# Side-chain swaps in an antibody Fv directed at a phage protein

The target was a phage protein, possibly a single domain of it: MTETTQNTDNLLDLTKITEPFDLATALHYMKENGEFIRCKNASNDFYMYRDVQKRPVVINGRRQFKDVETVWAFNQWGGTTTTINVTDLFNQEFYIMKFDAEGNPNWADPSSEHRE

The starting Fv, with heavy (HC) and light (LC) chains each numbered sequentially: VH: QVQLVQSGAEVKKPGSSVKVSCKASGGSISDFGISWVRQAPGQGLEWMGWINLINGKINYAQKFQGRVIITADESSNTAYMELNSLKSEDTAVYYCAKDFDIDSGGGYPGEYIILDIWGQGTMVTVSS VL: DIVLTQTPLSLPVSLGDQASISCRSSQSDERRRRRQVRHWYLQKPGQSPKLLIYKESKRFSGVPDRFSGSGSGTDFTLKISRVEAEDLGVYFCSQSVIFKSLTFGAGTKLELK

All structures and binding outcomes described here were predicted by computation, and none was measured in an assay.

## 1. LC F99P

The first candidate carried LC F99P in CDR-L3, where the phenylalanine lay against four aromatic target residues, F36, Y47, Y49 and F74. The swap was predicted to weaken binding, and the starting design remained the baseline. The candidate could not be placed on the target with confidence. Proline removed the aromatic ring and restricted the backbone, and either change may have spoiled the fit.

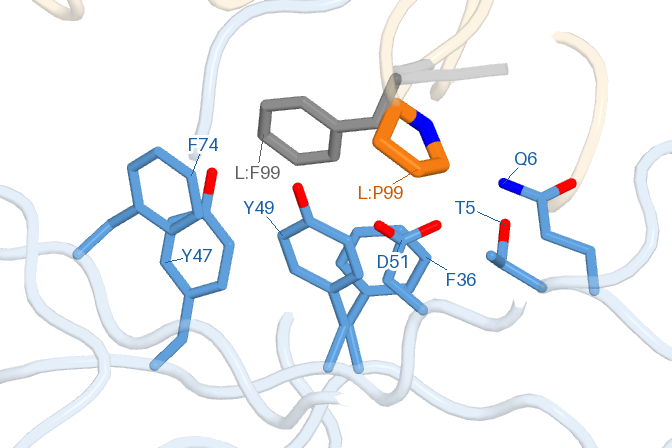
LC F99P near target F36, Y47, Y49 and F74, with the old side chain in gray, the new one in orange and target residues in blue. These views use one predicted model apiece and draw its polar contacts as dashes; the text follows the consensus of the predictions, so the two can differ.

## 2. HC Y108I/Y112R and LC I98L

In CDR-H3, HC Y108 touched target G78 and T80, and HC Y112 hydrogen-bonded to the backbone of target G103. In CDR-L3, LC I98 rested on target F36 and F99. Against the baseline, HC Y108I/Y112R with LC I98L likely lost on predicted binding, and was discarded.

The new residues kept these contacts, and HC I108 also reached target F74. However, the binding pose shifted, and HC E111 lost its hydrogen bond to target Y47. With new bonds forming elsewhere, including a salt bridge from LC R31 to target E35, the contacts did not clearly explain the decline.

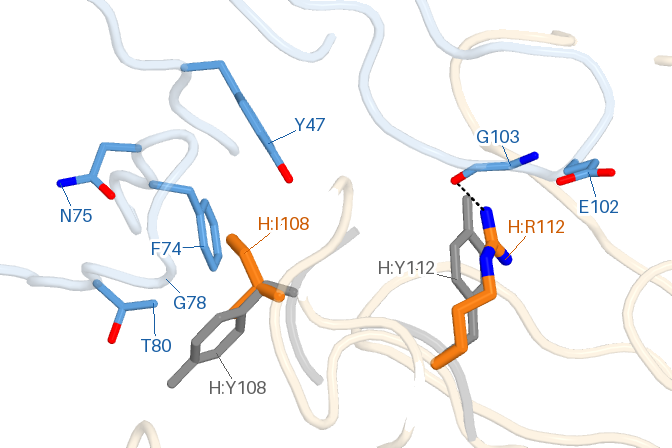
HC Y108I/Y112R near target F74, G78, T80 and G103.

## 3. HC I102P and LC F99H

HC I102P altered a CDR-H3 residue with no consistent target contact, while LC F99H replaced the ring facing target F36, Y47, Y49 and F74. In the predictions, this candidate outperformed the baseline, and both swaps were carried forward.

LC H99 stayed against target Y47, Y49 and F74 and hydrogen-bonded to both tyrosines, while HC P102 remained off the interface. The pose shifted, bringing HC E111 against target F74 but breaking its hydrogen bond to target Y47, as well as the salt bridge from HC K57 to target D51. A ring with polar nitrogens plausibly suited the tyrosine hydroxyls, although the proline may also have helped by stiffening CDR-H3.

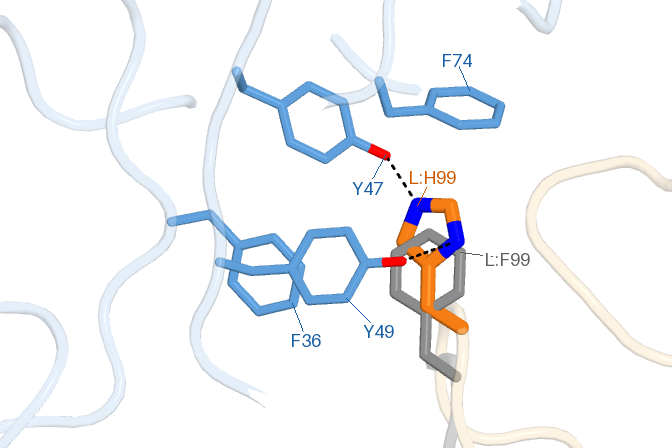
LC F99H among target F36, Y47, Y49 and F74.

## 4. HC K57T/Y112D

HC K57, in CDR-H2, hydrogen-bonded to target Y49 and lay along target W72, and HC Y112 engaged the backbone of target G103. After HC K57T/Y112D, the Fv was predicted to hold the target far more loosely than the baseline did, so neither swap was kept. No reliable complex emerged. Threonine may have been too short to cover the tryptophan, or aspartate may have been repelled by nearby target E102.

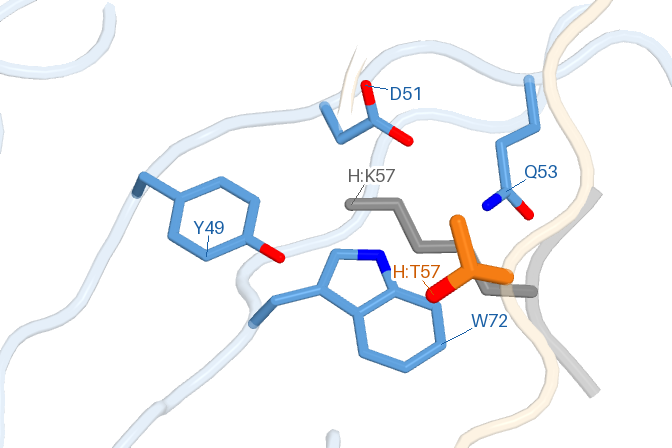
HC K57T laid onto the baseline pose, with target Y49, D51, Q53 and W72.

## 5. LC V37N

LC V37, in CDR-L1, only grazed target E102 and G103. Applied to this Fv, LC V37N was predicted to be highly detrimental to binding, and the baseline stood. The candidate's position on the target was uncertain, and the valine's slight contacts did not account for so large an effect. Its hydrophobic side chain may have supported the loop's shape in a way that asparagine could not.

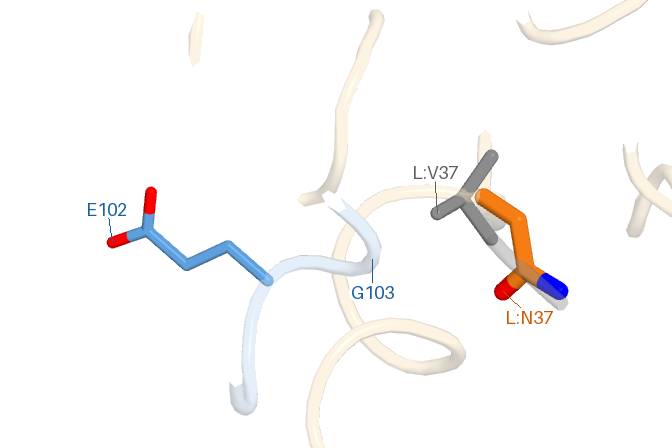
LC V37N laid onto the baseline pose, beside target E102 and G103.

## 6. LC I98G

LC I98G removed the CDR-L3 side chain that sat against target F36 and F99. The swap greatly weakened predicted binding and was rejected. No dependable binding mode was found. Glycine probably left the two phenylalanines uncovered and loosened the loop that presented the neighbouring LC H99.

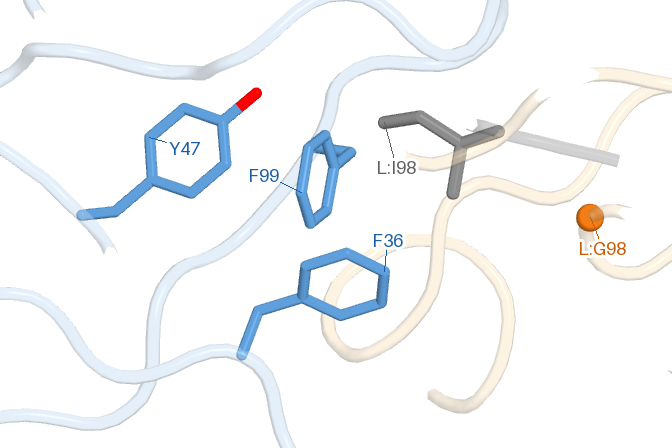
LC I98G with target F36, Y47 and F99.

## 7. HC K57M

HC K57M put a long, uncharged side chain in place of the lysine that bonded to target Y49 and touched target W72. Against the baseline, it likely tied on computed binding and was not adopted.

Methionine gave up the hydrogen bond but contacted target W72 and F74, while HC Y108 gained contact with target W77 and G78. The added nonpolar contact appeared to offset the lost bond, suggesting that the positive charge was dispensable.

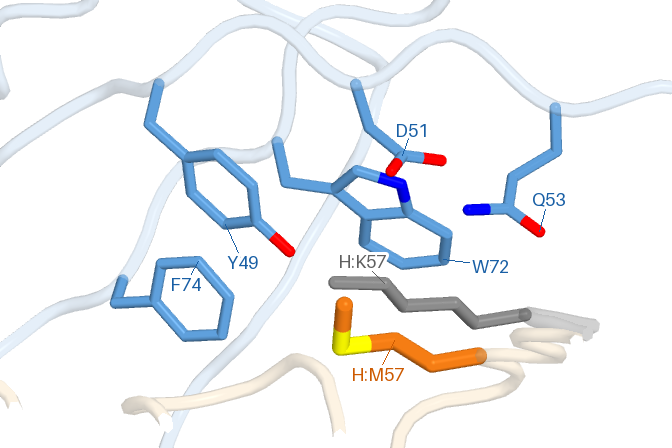
HC K57M near target Y49, W72 and F74.

## 8. HC K57M/G107R and LC R32L

This candidate combined HC K57M/G107R with LC R32L. HC K57 still engaged target Y49 and W72, HC G107 in CDR-H3 had no stable target partner, and LC R32 in CDR-L1 hydrogen-bonded to the backbone of target D9. As modelled, the candidate outperformed the baseline and replaced it.

LC L32 lay against target D9 and L11, and HC M57 against target Y49 and W72. HC R107 made no lasting contact, although the adjacent HC Y108 regained target G78. Since HC K57M alone had tied, the gain probably involved the new leucine contacts, an effect of arginine on CDR-H3, or the swaps acting together.

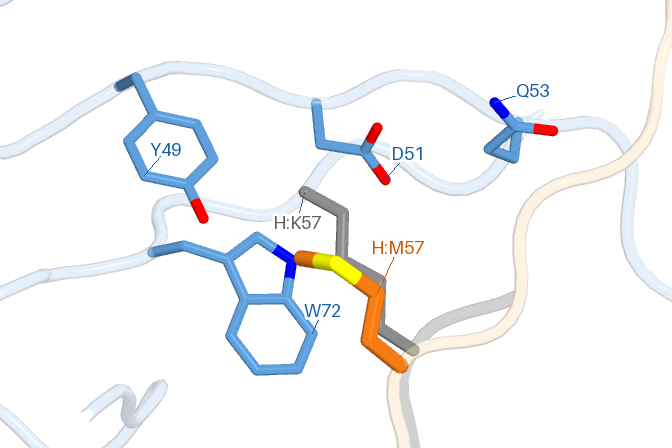
HC K57M with target Y49, D51, Q53 and W72.

## 9. HC M57V and LC D29A/H99V

HC M57 covered target Y49 and W72, LC D29 in CDR-L1 brushed target L11, and LC H99 bonded to target Y47 and Y49. After HC M57V with LC D29A/H99V, the Fv was expected to grip the target much more loosely than the baseline, which was retained.

The complex could not be modelled with confidence. Losing the ring at LC 99 was a plausible cause, in keeping with the proline result, but shortening HC 57 or removing the aspartate could also have contributed.

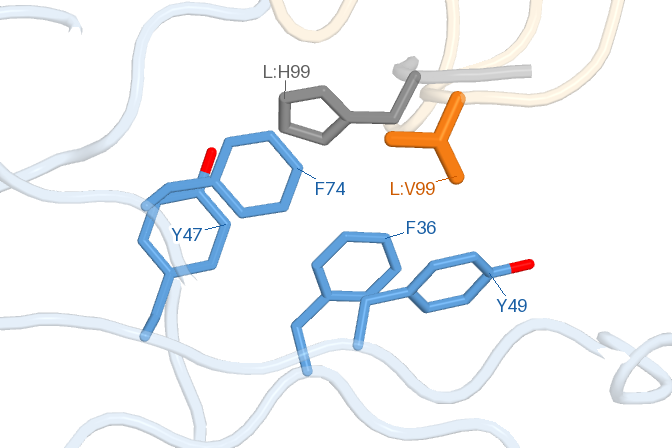
LC H99V among target F36, Y47, Y49 and F74.

## 10. HC Y108W and LC R35I

HC Y108 lay along target W77, G78 and G79. LC R35, in CDR-L1, hydrogen-bonded to the backbone of target G34 and leaned on target F36 and F99. HC Y108W with LC R35I was predicted to be severely detrimental to binding, and both were dropped.

No trustworthy pose was obtained. Isoleucine could not supply arginine's reach or side-chain hydrogen bonds, and tryptophan may have been too bulky, but the two effects could not be separated.

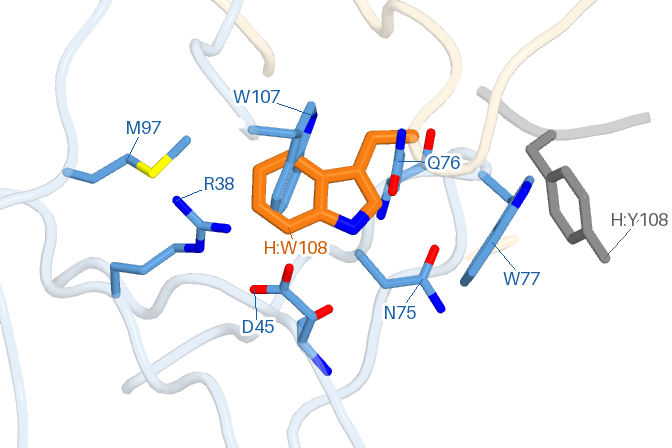
HC Y108W laid onto the baseline pose, near target N75, Q76 and W77.

## 11. HC E111F and LC V37S

HC E111, in CDR-H3, contacted target F74 and P105, while LC V37 skimmed target E102 and G103. Together, HC E111F and LC V37S sharply weakened modelled binding, leaving the baseline in place.

The candidate had no well-defined placement on the target. As with asparagine, a polar residue at LC 37 may have been enough to cause the loss, so the effect of the phenylalanine remained unknown.

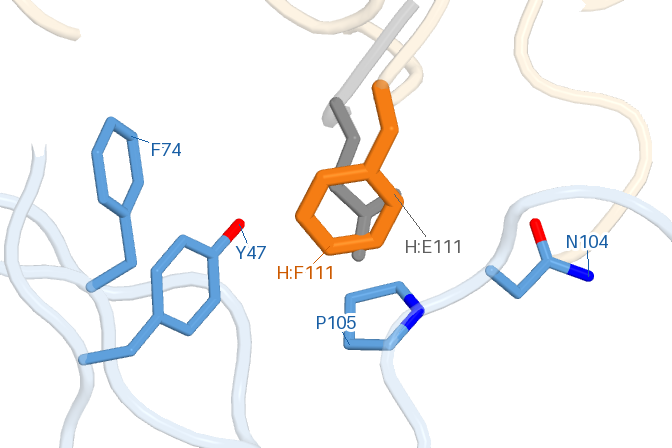
HC E111F with target Y47, F74, N104 and P105.

## 12. HC N59I and LC R34K

HC N59, in CDR-H2, touched target Q53. LC R34, in CDR-L1, ran along target F99, D100 and A101 and hydrogen-bonded to that phenylalanine's backbone. HC N59I with LC R34K likely tied with the baseline on predicted binding and was not carried forward.

Lysine kept the same neighbours without the hydrogen bond, and isoleucine made only marginal contact with target Q53. A new bond from the HC I58 backbone to target Q53, along with added framework contacts, may have compensated.

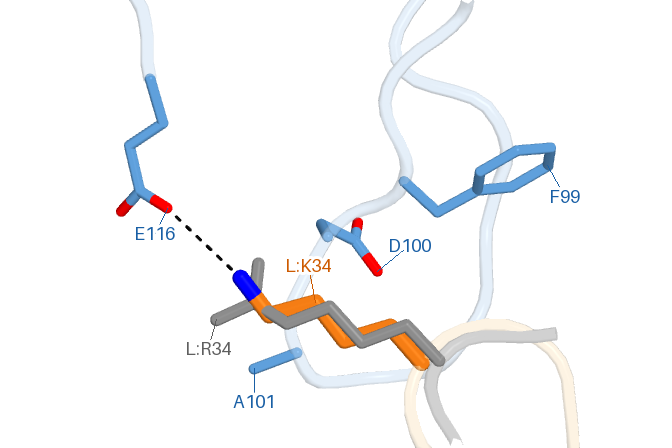
LC R34K beside target F99, D100 and A101.

## 13. HC I54F

HC I54F enlarged a CDR-H2 residue that had no persistent contact with the target. In the predictions, the candidate underperformed the baseline and was set aside.

The new ring scarcely reached target G78. LC D29 gained contact with target T8, but HC N55 lost target W72, LC R34 lost target A101, and LC R35 lost its bond to target G34. The extra bulk seemed to unsettle existing contacts while offering little in return.

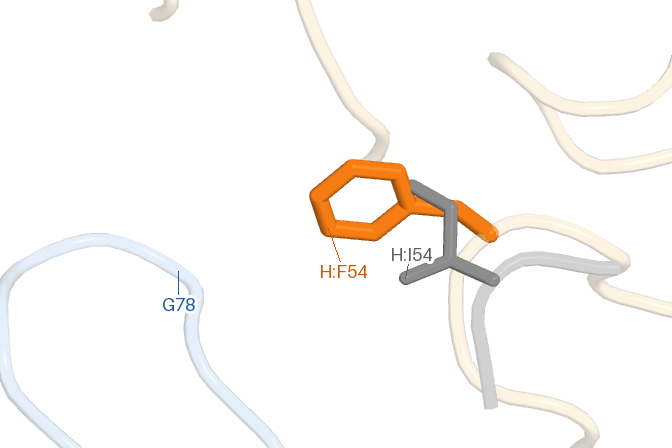
HC I54F near target G78.

## 14. HC E111L

HC E111L replaced the glutamate lying against target F74 and P105. After this swap, the Fv was predicted to hold the target more tightly, and it became the new baseline.

Leucine kept both partners. Elsewhere, HC Q65 gained contact with target Q53, while HC N55 lost target W72 and HC M57 lost target Y49. The glutamate had already lost its hydrogen bond to target Y47, so the likely benefit was the removal of an unpaired charge from a nonpolar patch.

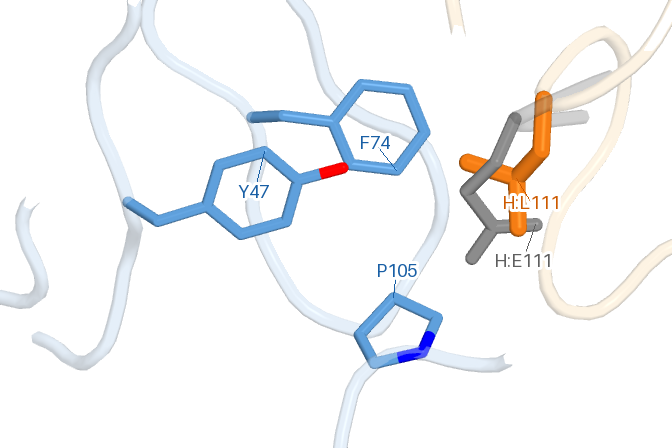
HC E111L with target Y47, F74 and P105.

## 15. HC D101N

HC D101N neutralised a CDR-H3 aspartate that did not regularly meet the target. The swap was predicted to be neutral for binding, and the baseline was kept. Asparagine likewise found no steady partner, suggesting that this charge mattered little to the interface.

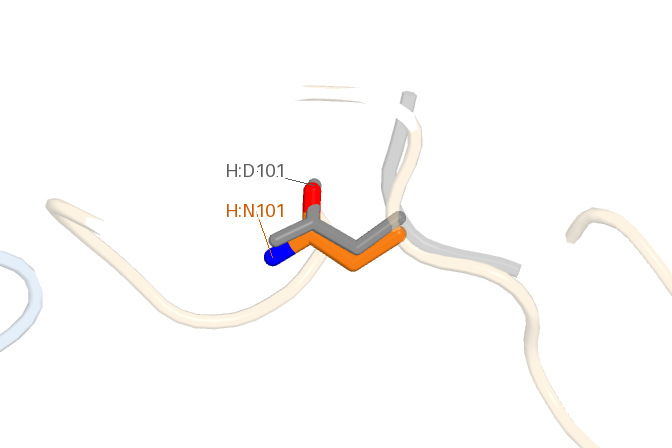
HC D101N, with no target residue close enough to be drawn.

## The resulting design and the target's preferences

The best design was candidate 14, which carried HC K57M/I102P/G107R/E111L and LC R32L/F99H. Its predicted binding was far better than that of the starting Fv, and its interface was modelled with moderate confidence.

Its sequence was: VH: QVQLVQSGAEVKKPGSSVKVSCKASGGSISDFGISWVRQAPGQGLEWMGWINLINGMINYAQKFQGRVIITADESSNTAYMELNSLKSEDTAVYYCAKDFDPDSGGRYPGLYIILDIWGQGTMVTVSS VL: DIVLTQTPLSLPVSLGDQASISCRSSQSDERLRRRQVRHWYLQKPGQSPKLLIYKESKRFSGVPDRFSGSGSGTDFTLKISRVEAEDLGVYFCSQSVIHKSLTFGAGTKLELK

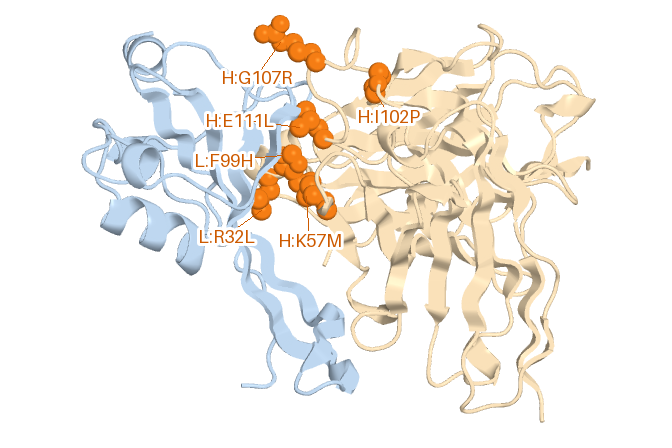
The whole final complex, with the target in pale blue, the Fv in pale orange and side chains that differ from the start as orange spheres.

The predictions favored a binder that covered the aromatic residues on the target's strands. This meant a ring at LC 99, with histidine able to hydrogen-bond to target Y47, and a long side chain, methionine or lysine, at HC 57 against target W72. Leucine at HC 111, against target F74 and P105, gave the only gain traced to a single swap.

On the target's loops, the favored designs kept hydrophobic LC I98 and long, hydrogen-bonding LC R35 against target F36 and F99, and HC Y112 on the backbone of target G103. Leucine at LC 32 met target L11, and lysine appeared tolerable in place of arginine at LC 34. Salt bridges from LC R31 to target E35 and from framework residue HC E82 to target R63 also featured in the final model, although neither was tested by a swap.

The predictions argued against proline at LC 99, glycine at LC 98, phenylalanine at HC 54 and polar replacements for LC V37, despite that valine's slight contact with the target. Short, branched residues at HC 57, charged residues at HC 112 and replacements for HC Y108 or LC R35 fared poorly only alongside other swaps, so the case for avoiding them was less certain.